Minibinder variants against [Ribosomal protein bS18]-alanine N-acetyltransferase

The target is bacterial [Ribosomal protein bS18]-alanine N-acetyltransferase.

Target sequence: MTEVIAIRALEADDLDEMMKIEQLAHEFPWSEATLGSCFGRFYRALGLYLGPELQGFCLLQVLFEEATLMNICIAPAAQGQGLGRQLLQAAIELLKETGVERLLLEVRVGNAAAIALYRRLGFIETGSRADYYQAKEGREDALLMELSLHSS

Starting binder sequence: LEHLIMEVPDPAALSPRLQRLYADYREFSRLLIRAMENDPGLGNFGITQIRRPRRLFQRRVAAEAAQ

A model of the two together, with the target as the first chain:
Amino acid sequence: MTEVIAIRALEADDLDEMMKIEQLAHEFPWSEATLGSCFGRFYRALGLYLGPELQGFCLLQVLFEEATLMNICIAPAAQGQGLGRQLLQAAIELLKETGVERLLLEVRVGNAAAIALYRRLGFIETGSRADYYQAKEGREDALLMELSLHSS
Amino acid sequence: LEHLIMEVPDPAALSPRLQRLYADYREFSRLLIRAMENDPGLGNFGITQIRRPRRLFQRRVAAEAAQ
């Protein structure tokens, strides 16, 4: 693939494009209302583009000295090329520039690929929540993870 | 839903840092409740998202009290 990768801020006007990716990338996608609720003063949204096409996004909630990775996805056709890592690294750099001290996330315990990525980036496990996520049959536990954003 | 938002009886008694954090916590929570009132589909997600910042704020208050 020879298209230019660009990562830049998203605004509420990008919601329709984000919903298309959300619905393709997640087995249990957020509603448009849920996705749209993550804009404004306490949120940061980054989009990953291949040429003119939005192919991924992440949503960060920033409150106090802590941020939470609320959602991250890459369109299925663009997966497997390290783009999720690039997007998350850009989010981490943005947060470091603002003085945020920690980045928290919750992830399905069955999402081995995401957990492996988070571990490679330095996230550590801090706990779990039983029956947190919707699943095809019943509910799935969440793994809680955290990354220290201290400069070194 | 507003009953899920933690209230501090005397915000002026908080440290200046905690006053800023409390203001941010309150503003975030009210904006989220407004969104939930406008879209009932946010129910399950919204309730979860109200409780997380409350726990974070409670930890900050407890940490300052222990100093």
């Amino acid at each position: 693939m020879t298209e230019v990768i660009a990562i830049r801020a998203l605004e509420a006007d990008d919601l329709d494009e984000m919903m298309k990716i959300e619905q393709l990338a997640h087995e249990f996608p957020w509603s448009e209302a849920t996705l749209g609720s993550c804009f404004g003063r306490f949120y940061r949204a980054l989009g990953l583009y291949l040429g003119p096409e939005l192919q991924g996004f992440c949503l960060l909630q920033v409150l106090f000295e802590e941020a939470t990775l609320m959602n991250i996805c890459i369109a299925p056709a663009a997966q497997g090329q390290g783009l999720g890592r690039q997007l998350l690294q850009a989010a981490i750099e943005l947060l470091k520039e603002t003085g945020v001290e920690r980045l928290l996330l919750e992830v399905r315990v069955g999402n081995a690929a995401a957990i492996a990525l988070y571990r490679r980036l330095g996230f550590i496990e801090t706990g779990s929540r039983a029956d947190y996520y919707q699943a095809k049959e019943g509910r799935e536990d969440a793994l809680l993870m955290e990354l220290s954003l201290h400069s070194s | 839903l507003e009953h899920l938002i933690m209230e501090v009886p005397d915000p002026a008694a908080l440290s200046p840092r905690l006053q800023r954090l409390y203001a941010d916590y309150r503003e975030f929570s009210r904006l989220l409740i407004r969104a939930m009132e406008n879209d009932p589909g946010l129910g399950n997600f919204g309730i979860t998202q109200i409780r997380r910042p409350r726990r974070l704020f409670q930890r900050r208050v407890a940490a300052e009290a222990a100093q």

All structures and binding outcomes here are computed, not measured.

In trial 1, F45H/L56V yields a binder predicted to grip the target less firmly than the starting design. Beforehand, both residues pack against the target from the binder's second helix, F45 on target M70 and L56 on target F64 and E66. The variant cannot be placed reliably, so its contacts are unknown. Both swaps reduce hydrophobic surface, and either could be responsible. The start remains the running best.

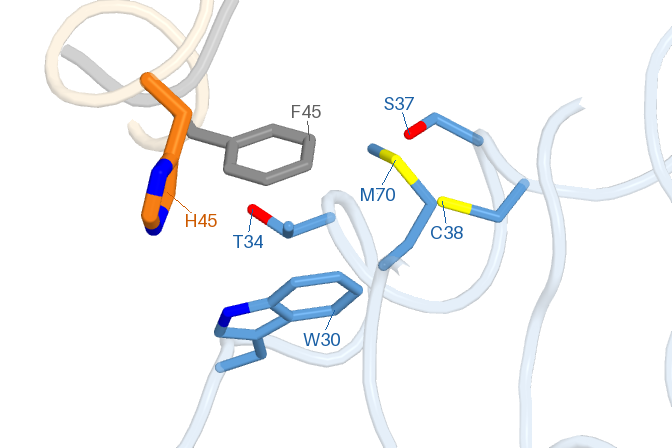
F45H near target W30, T34, S37, C38 and M70, with the variant laid onto the earlier pose, the old side chain gray, the new one orange and target residues blue. In every panel, a dashed line is a polar contact in that particular model; some don't hold up in repeat predictions, and the text doesn't count them.

Trial 2 tests D24R/A35I, a variant predicted to bind worse, and it is dropped. In the binder's first helix, D24 forms a salt bridge with target R41 and rests on target F42, while A35 only grazes target S37. The variant has no dependable pose. An arginine in place of D24 would face a like charge, a plausible cause, although the swap is not tested alone.

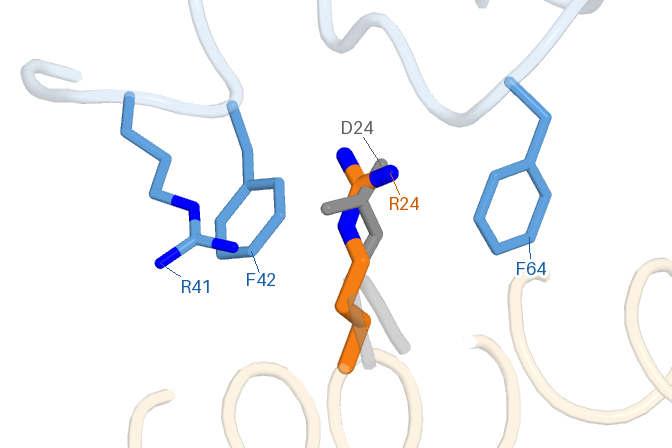
D24R with target R41, F42 and F64.

In trial 3, P53D is likely a setback for binding and is not kept. P53, in the binder's second helix, lies against target L63, and the variant's placement is too uncertain to give new contacts. A carboxylate is costly to strip of water, so it may be a poor neighbor for that leucine.

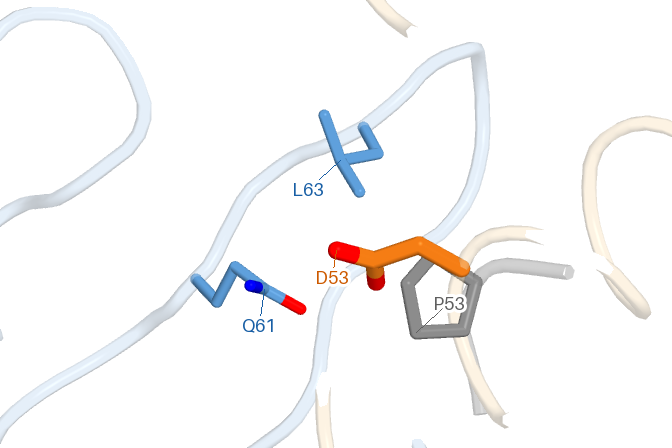
P53D with target Q61 and L63.

With E27V in trial 4, the binder is predicted to bind about as before. E27, in the first helix, makes a salt bridge with target R41 and packs against target F42, whereas valine hardly reaches either. This bridge seems dispensable here, perhaps because binder D24 also pairs with that arginine. The running best is unchanged.

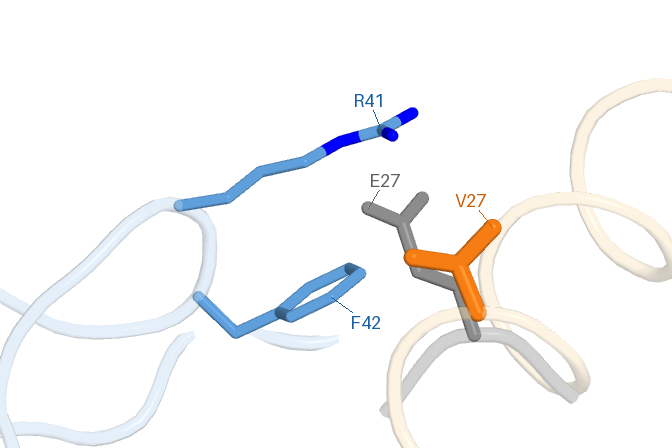
E27V with target R41 and F42.

Under R17K in trial 5, the modelled interface is about as strong as before. Neither arginine nor lysine at this first-helix position keeps a contact with the target, and the charge is preserved, which may explain the indifference. Elsewhere, binder R59 gains a salt bridge with target E66 and binder R60 meets target F64, without evident benefit. The swap is not kept.

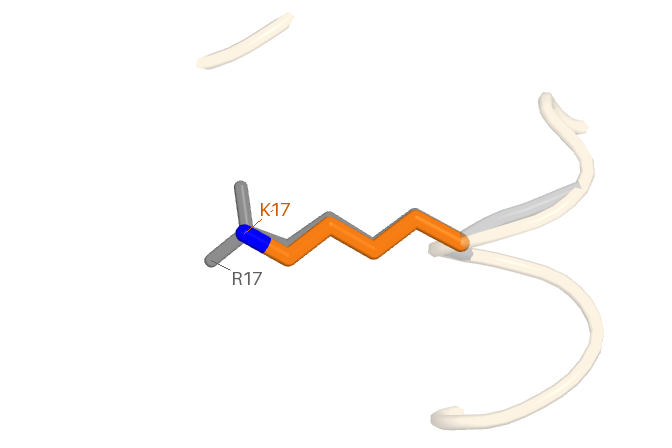
R17K, with the old binder laid onto the new pose and no target residue close enough to draw.

In trial 6, T48M/R59N yields a binder expected to grip about as firmly as the running best. In the second helix, T48 only brushes target R129, while the longer methionine lies against target R129 and Y132. R59N removes a positive charge from beside target R102 and leaves no lasting contact. Binder D39 also gains a hydrogen bond to target S31. These changes look favorable, so the contacts do not explain the flat result. The start remains the running best.

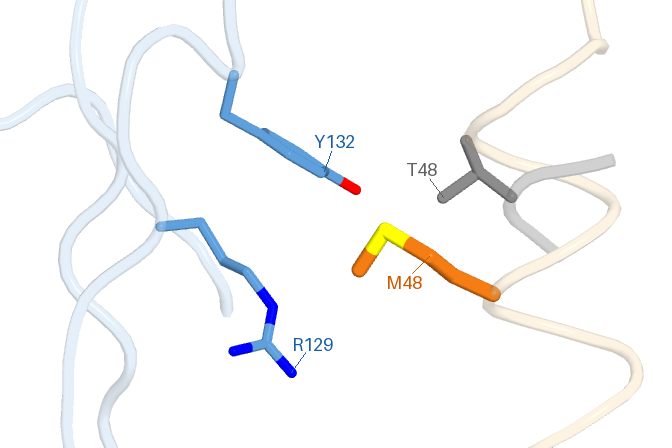
T48M with target R129 and Y132.

Trial 7 tests L21D/A35I, a variant predicted to bind far better. Both swaps are in the first helix. D21 rests on target F64 as the leucine did, and I35 packs against target S37, which alanine scarcely reached. Binder R55 gains a salt bridge with target E66 and binder R60 settles on target F64, while binder P53 leaves target L63.

Isoleucine may fill a gap, and the aspartate may alter how the helices sit, but neither is tested alone. A35I is also part of the weaker variant in trial 2, so it does not guarantee a gain. L21D/A35I is carried forward as the running best.

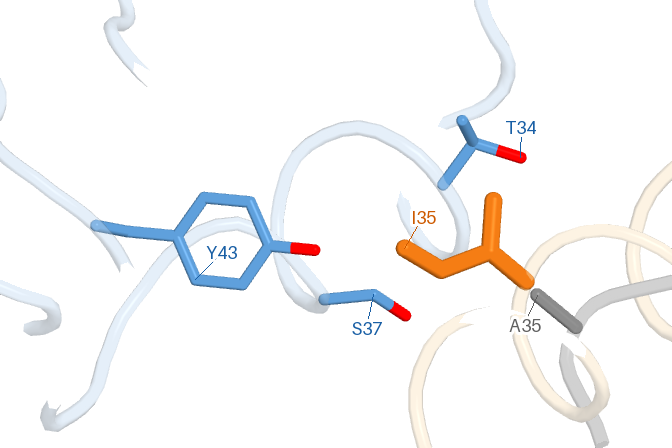
A35I with target T34, S37 and Y43, with the old binder laid onto the new pose.

In trial 8, F45V/Q49F is likely a step back for binding. In the running best, the second helix places F45 on target Y132 and lets Q49 hydrogen-bond to target E106. V45 still touches the tyrosine, but F49 gives up the hydrogen bond and lies on target M70, and binder R52 loses its hydrogen bond to target Q61. The lost polar contacts or the smaller side chain at 45 could account for the drop. Neither swap is kept.

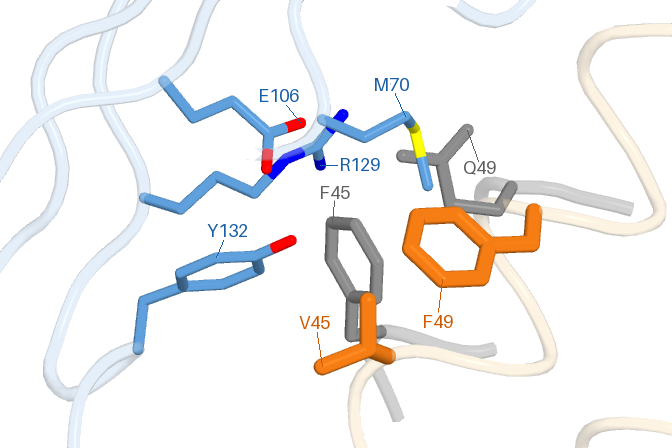
F45V/Q49F with target M70, E106, R129 and Y132.

With N38Y/R60F in trial 9, the binder is predicted to bind far less readily, and the pair is dropped. N38, in the first helix, skims target A33, T34 and S37. R60, in the second, lies on target F64 and forms a salt bridge with target E65. No reliable pose emerges for the variant. Phenylalanine cannot make that bridge, and tyrosine may crowd the target helix, but the two effects cannot be separated.

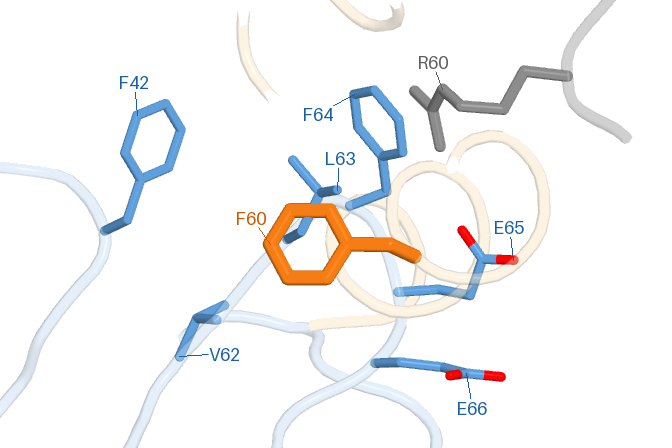
R60F near target F42, L63, F64, E65 and E66, with the variant laid onto the earlier pose.

Under E27V/R59K in trial 10, the modelled interface becomes weaker. Binder V27 keeps the packing on target F42 but loses the salt bridge to target R41. Binder K59, like the arginine before it, pairs with target E65 and sits near the positive target R102. The bridge from binder R55 to target E66 also disappears. Since E27V is neutral in trial 4, the cost may come from the lysine, or from E27 mattering more in this design. The running best stands.

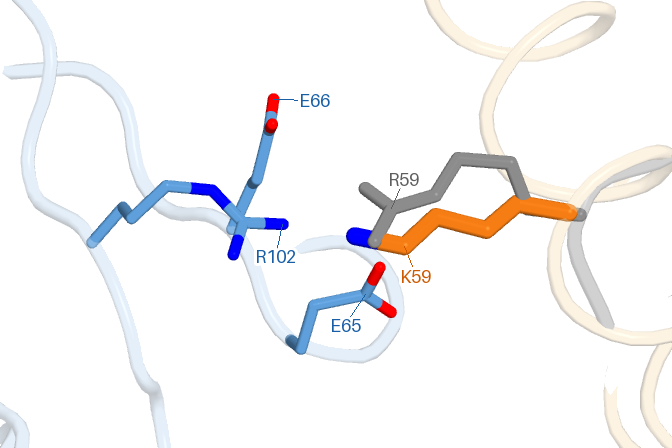
R59K with target E65, E66 and R102.

In trial 11, L56V yields a binder predicted to grip far less firmly than the running best. From the second helix, L56 reaches target L63, F64 and E66. Valine no longer reaches target L63, and binder T48 comes away from target R129. Valine is shorter and less at home in a helix, and either property could matter. The swap is dropped, and its effect alone suggests that it contributes to the loss in trial 1.

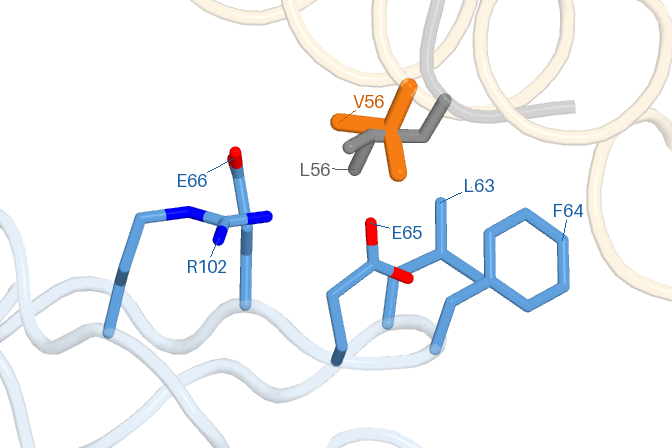
L56V with target L63, F64, E65, E66 and R102.

Trial 12 tests F28P, which is predicted to bind far worse and is not kept. The ring of F28 extends from the first helix onto target F42, Q61 and L63, whereas proline touches target F42 and Y43. Other contacts rearrange: binder L31 moves from target F42 to S37, binder Y25 meets target F64, and binder I35 meets target A33. Binder T48 and R52 lose target R129 and Q61, respectively. Proline removes a large hydrophobic surface and a backbone hydrogen-bond donor, so it probably both empties the site and distorts the helix.

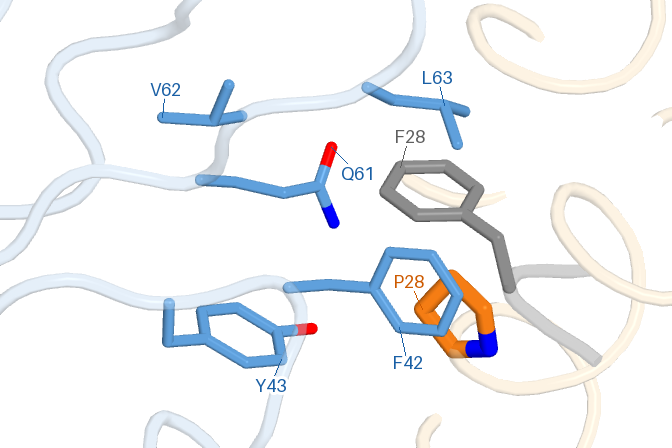
F28P with target F42, Y43, Q61, V62 and L63.

In trial 13, L32N/N44F is likely an improvement in binding. In the first helix, L32 hardly touches target Q61, while asparagine hydrogen-bonds to it. In the second, N44 has no stable contact, while phenylalanine packs against target T68, M70 and E106 and makes a backbone hydrogen bond to target Y132. The backbone of binder G43 bonds to that tyrosine too, although binder R52 loses target Q61 and binder R55 loses target E66. A polar partner for the glutamine and a ring against the methionine both make chemical sense, and either may drive the gain. Both swaps join the running best.

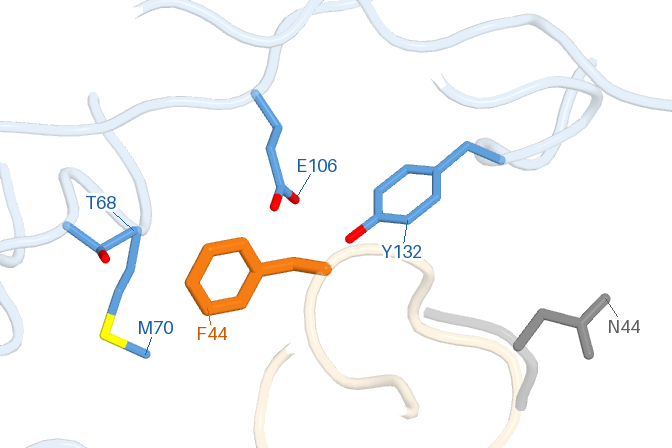
N44F with target T68, M70, E106 and Y132, with the old binder laid onto the new pose.

With P53A in trial 14, the binder is predicted to bind more readily. In the running best, binder P53 again lies on target L63, which alanine only grazes. Binder N38 now packs against target A33 and T34, and binder D39 hydrogen-bonds to the backbone of target S31. Meanwhile binder F44 leaves target T68 and M70, and binder G43 loses its bond to target Y132. Alanine may let the second helix settle more regularly, without the charge that aspartate brings in trial 3. P53A joins the running best.

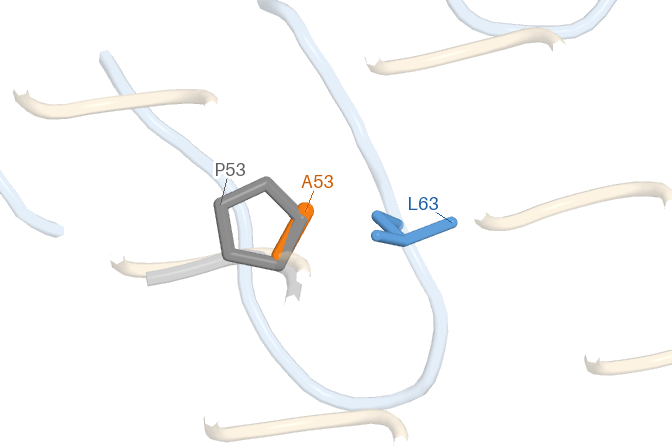
P53A with target L63.

Under L42W/F45W in trial 15, the interface is expected to weaken. Binder L42, in the loop between the helices, touches target W30, and tryptophan extends this to target T34 and M70. Binder F45 lies on target T68 and M70, with a backbone hydrogen bond to target Y132; W45 packs against all of these but lacks the bond. Binder N38 and D39 lose the contacts gained in trial 14. The bulky rings may push that stretch away from the target. Neither swap is kept.

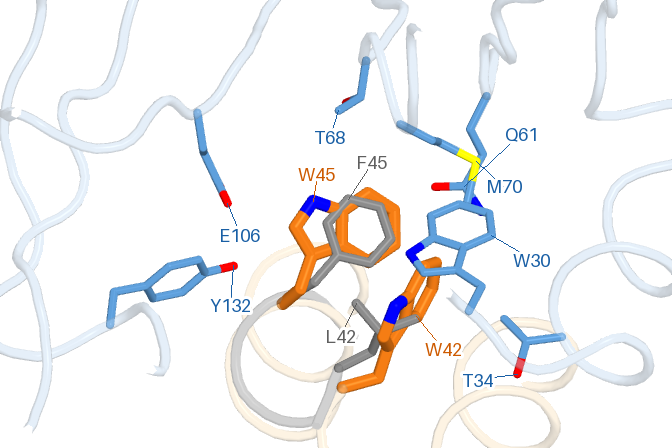
L42W/F45W with target W30, T34, T68, M70 and Y132.

In trial 16, G43R yields a binder predicted to grip about as firmly as the running best. Neither residue, at the start of the second helix, holds a contact with the target, although binder F45 picks up target Q61. The arginine probably points into solvent, and it is not carried forward.

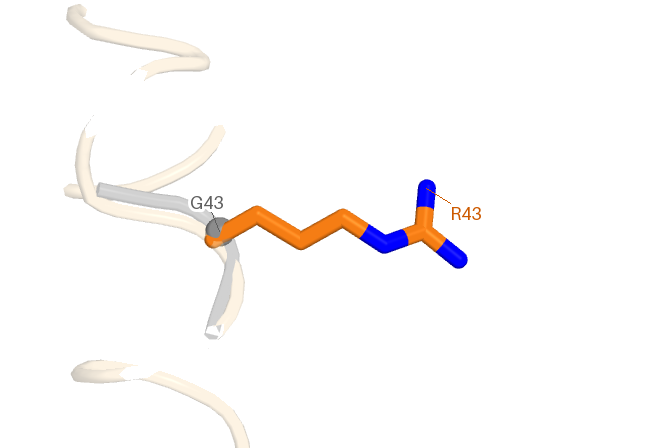
G43R, with no target residue close enough to draw.

Trial 17 tests E27Q/R52P, a variant predicted to bind far worse. Binder Q27 stays on target F42 and replaces the salt bridge to target R41 with a hydrogen bond. Binder R52 hydrogen-bonds to target T68 and lies on target L104, whereas proline merely brushes target E66. Binder N38 loses target A33 and T34, and binder F45 loses target T68, while binder T48 gains target R129. Proline within the second helix is the likelier cause, though it is not tested alone. The pair is dropped.

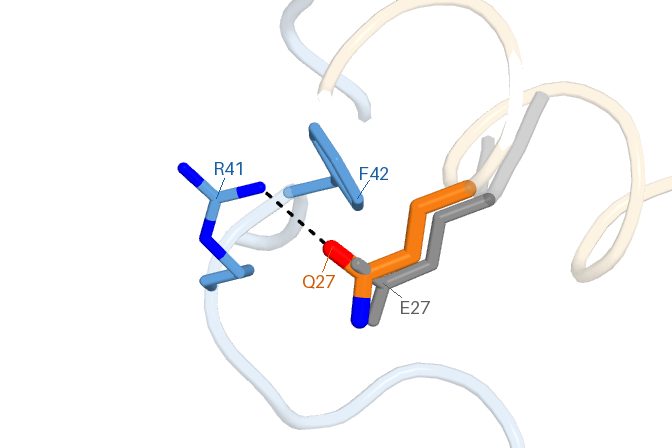
E27Q with target R41 and F42.

The best design overall is that of trial 14, which carries L21D/L32N/A35I/N44F/P53A. It has a confidently modelled interface and is predicted to bind far better than the start.

Final binder sequence: LEHLIMEVPDPAALSPRLQRDYADYREFSRLNIRIMENDPGLGFFGITQIRRARRLFQRRVAAEAAQ

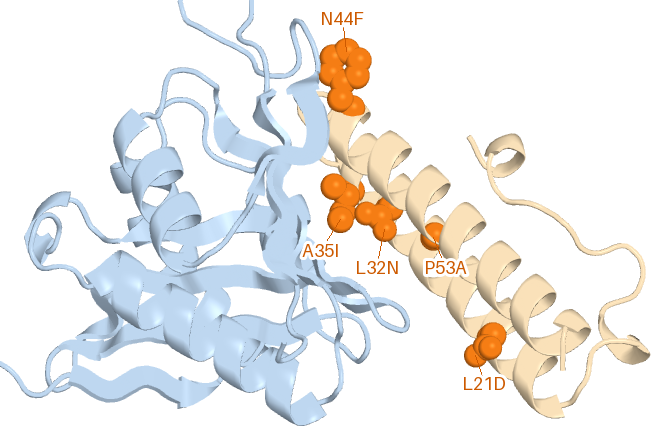
The whole final complex, with the target pale blue, the binder pale orange and the side chains that differ from the start as orange spheres.

The predictions favor a binder that covers the target's F42, L63 and F64 with large hydrophobic side chains. Binder F28 and L56 have the clearest support, since a lone swap at either brings a large loss. Around them sit complementary charges: binder D24 and E27 face target R41, and binder R59 and R60 face target E65. An acid at 24 and arginine at 60 appear the more important, though that evidence comes from paired swaps.

Along the rest of the interface, the favored design has phenylalanines at binder 44 and 45 by target Y132 and M70, and polar N32, Q49 and R52 supplying hydrogen bonds to the target's Q61 and T68 patch. Small, uncharged alanine is preferred at binder 53. L21D/A35I and L32N/N44F are supported only as pairs, while binder positions 17 and 43 tolerate the swaps tried.

The predictions argue against proline in the contacting helices, valine at binder 56 and an acid at binder 53. Less directly, they disfavor a positive charge facing target R41 and tryptophans together at binder 42 and 45, where extra local packing comes with lost contacts nearby.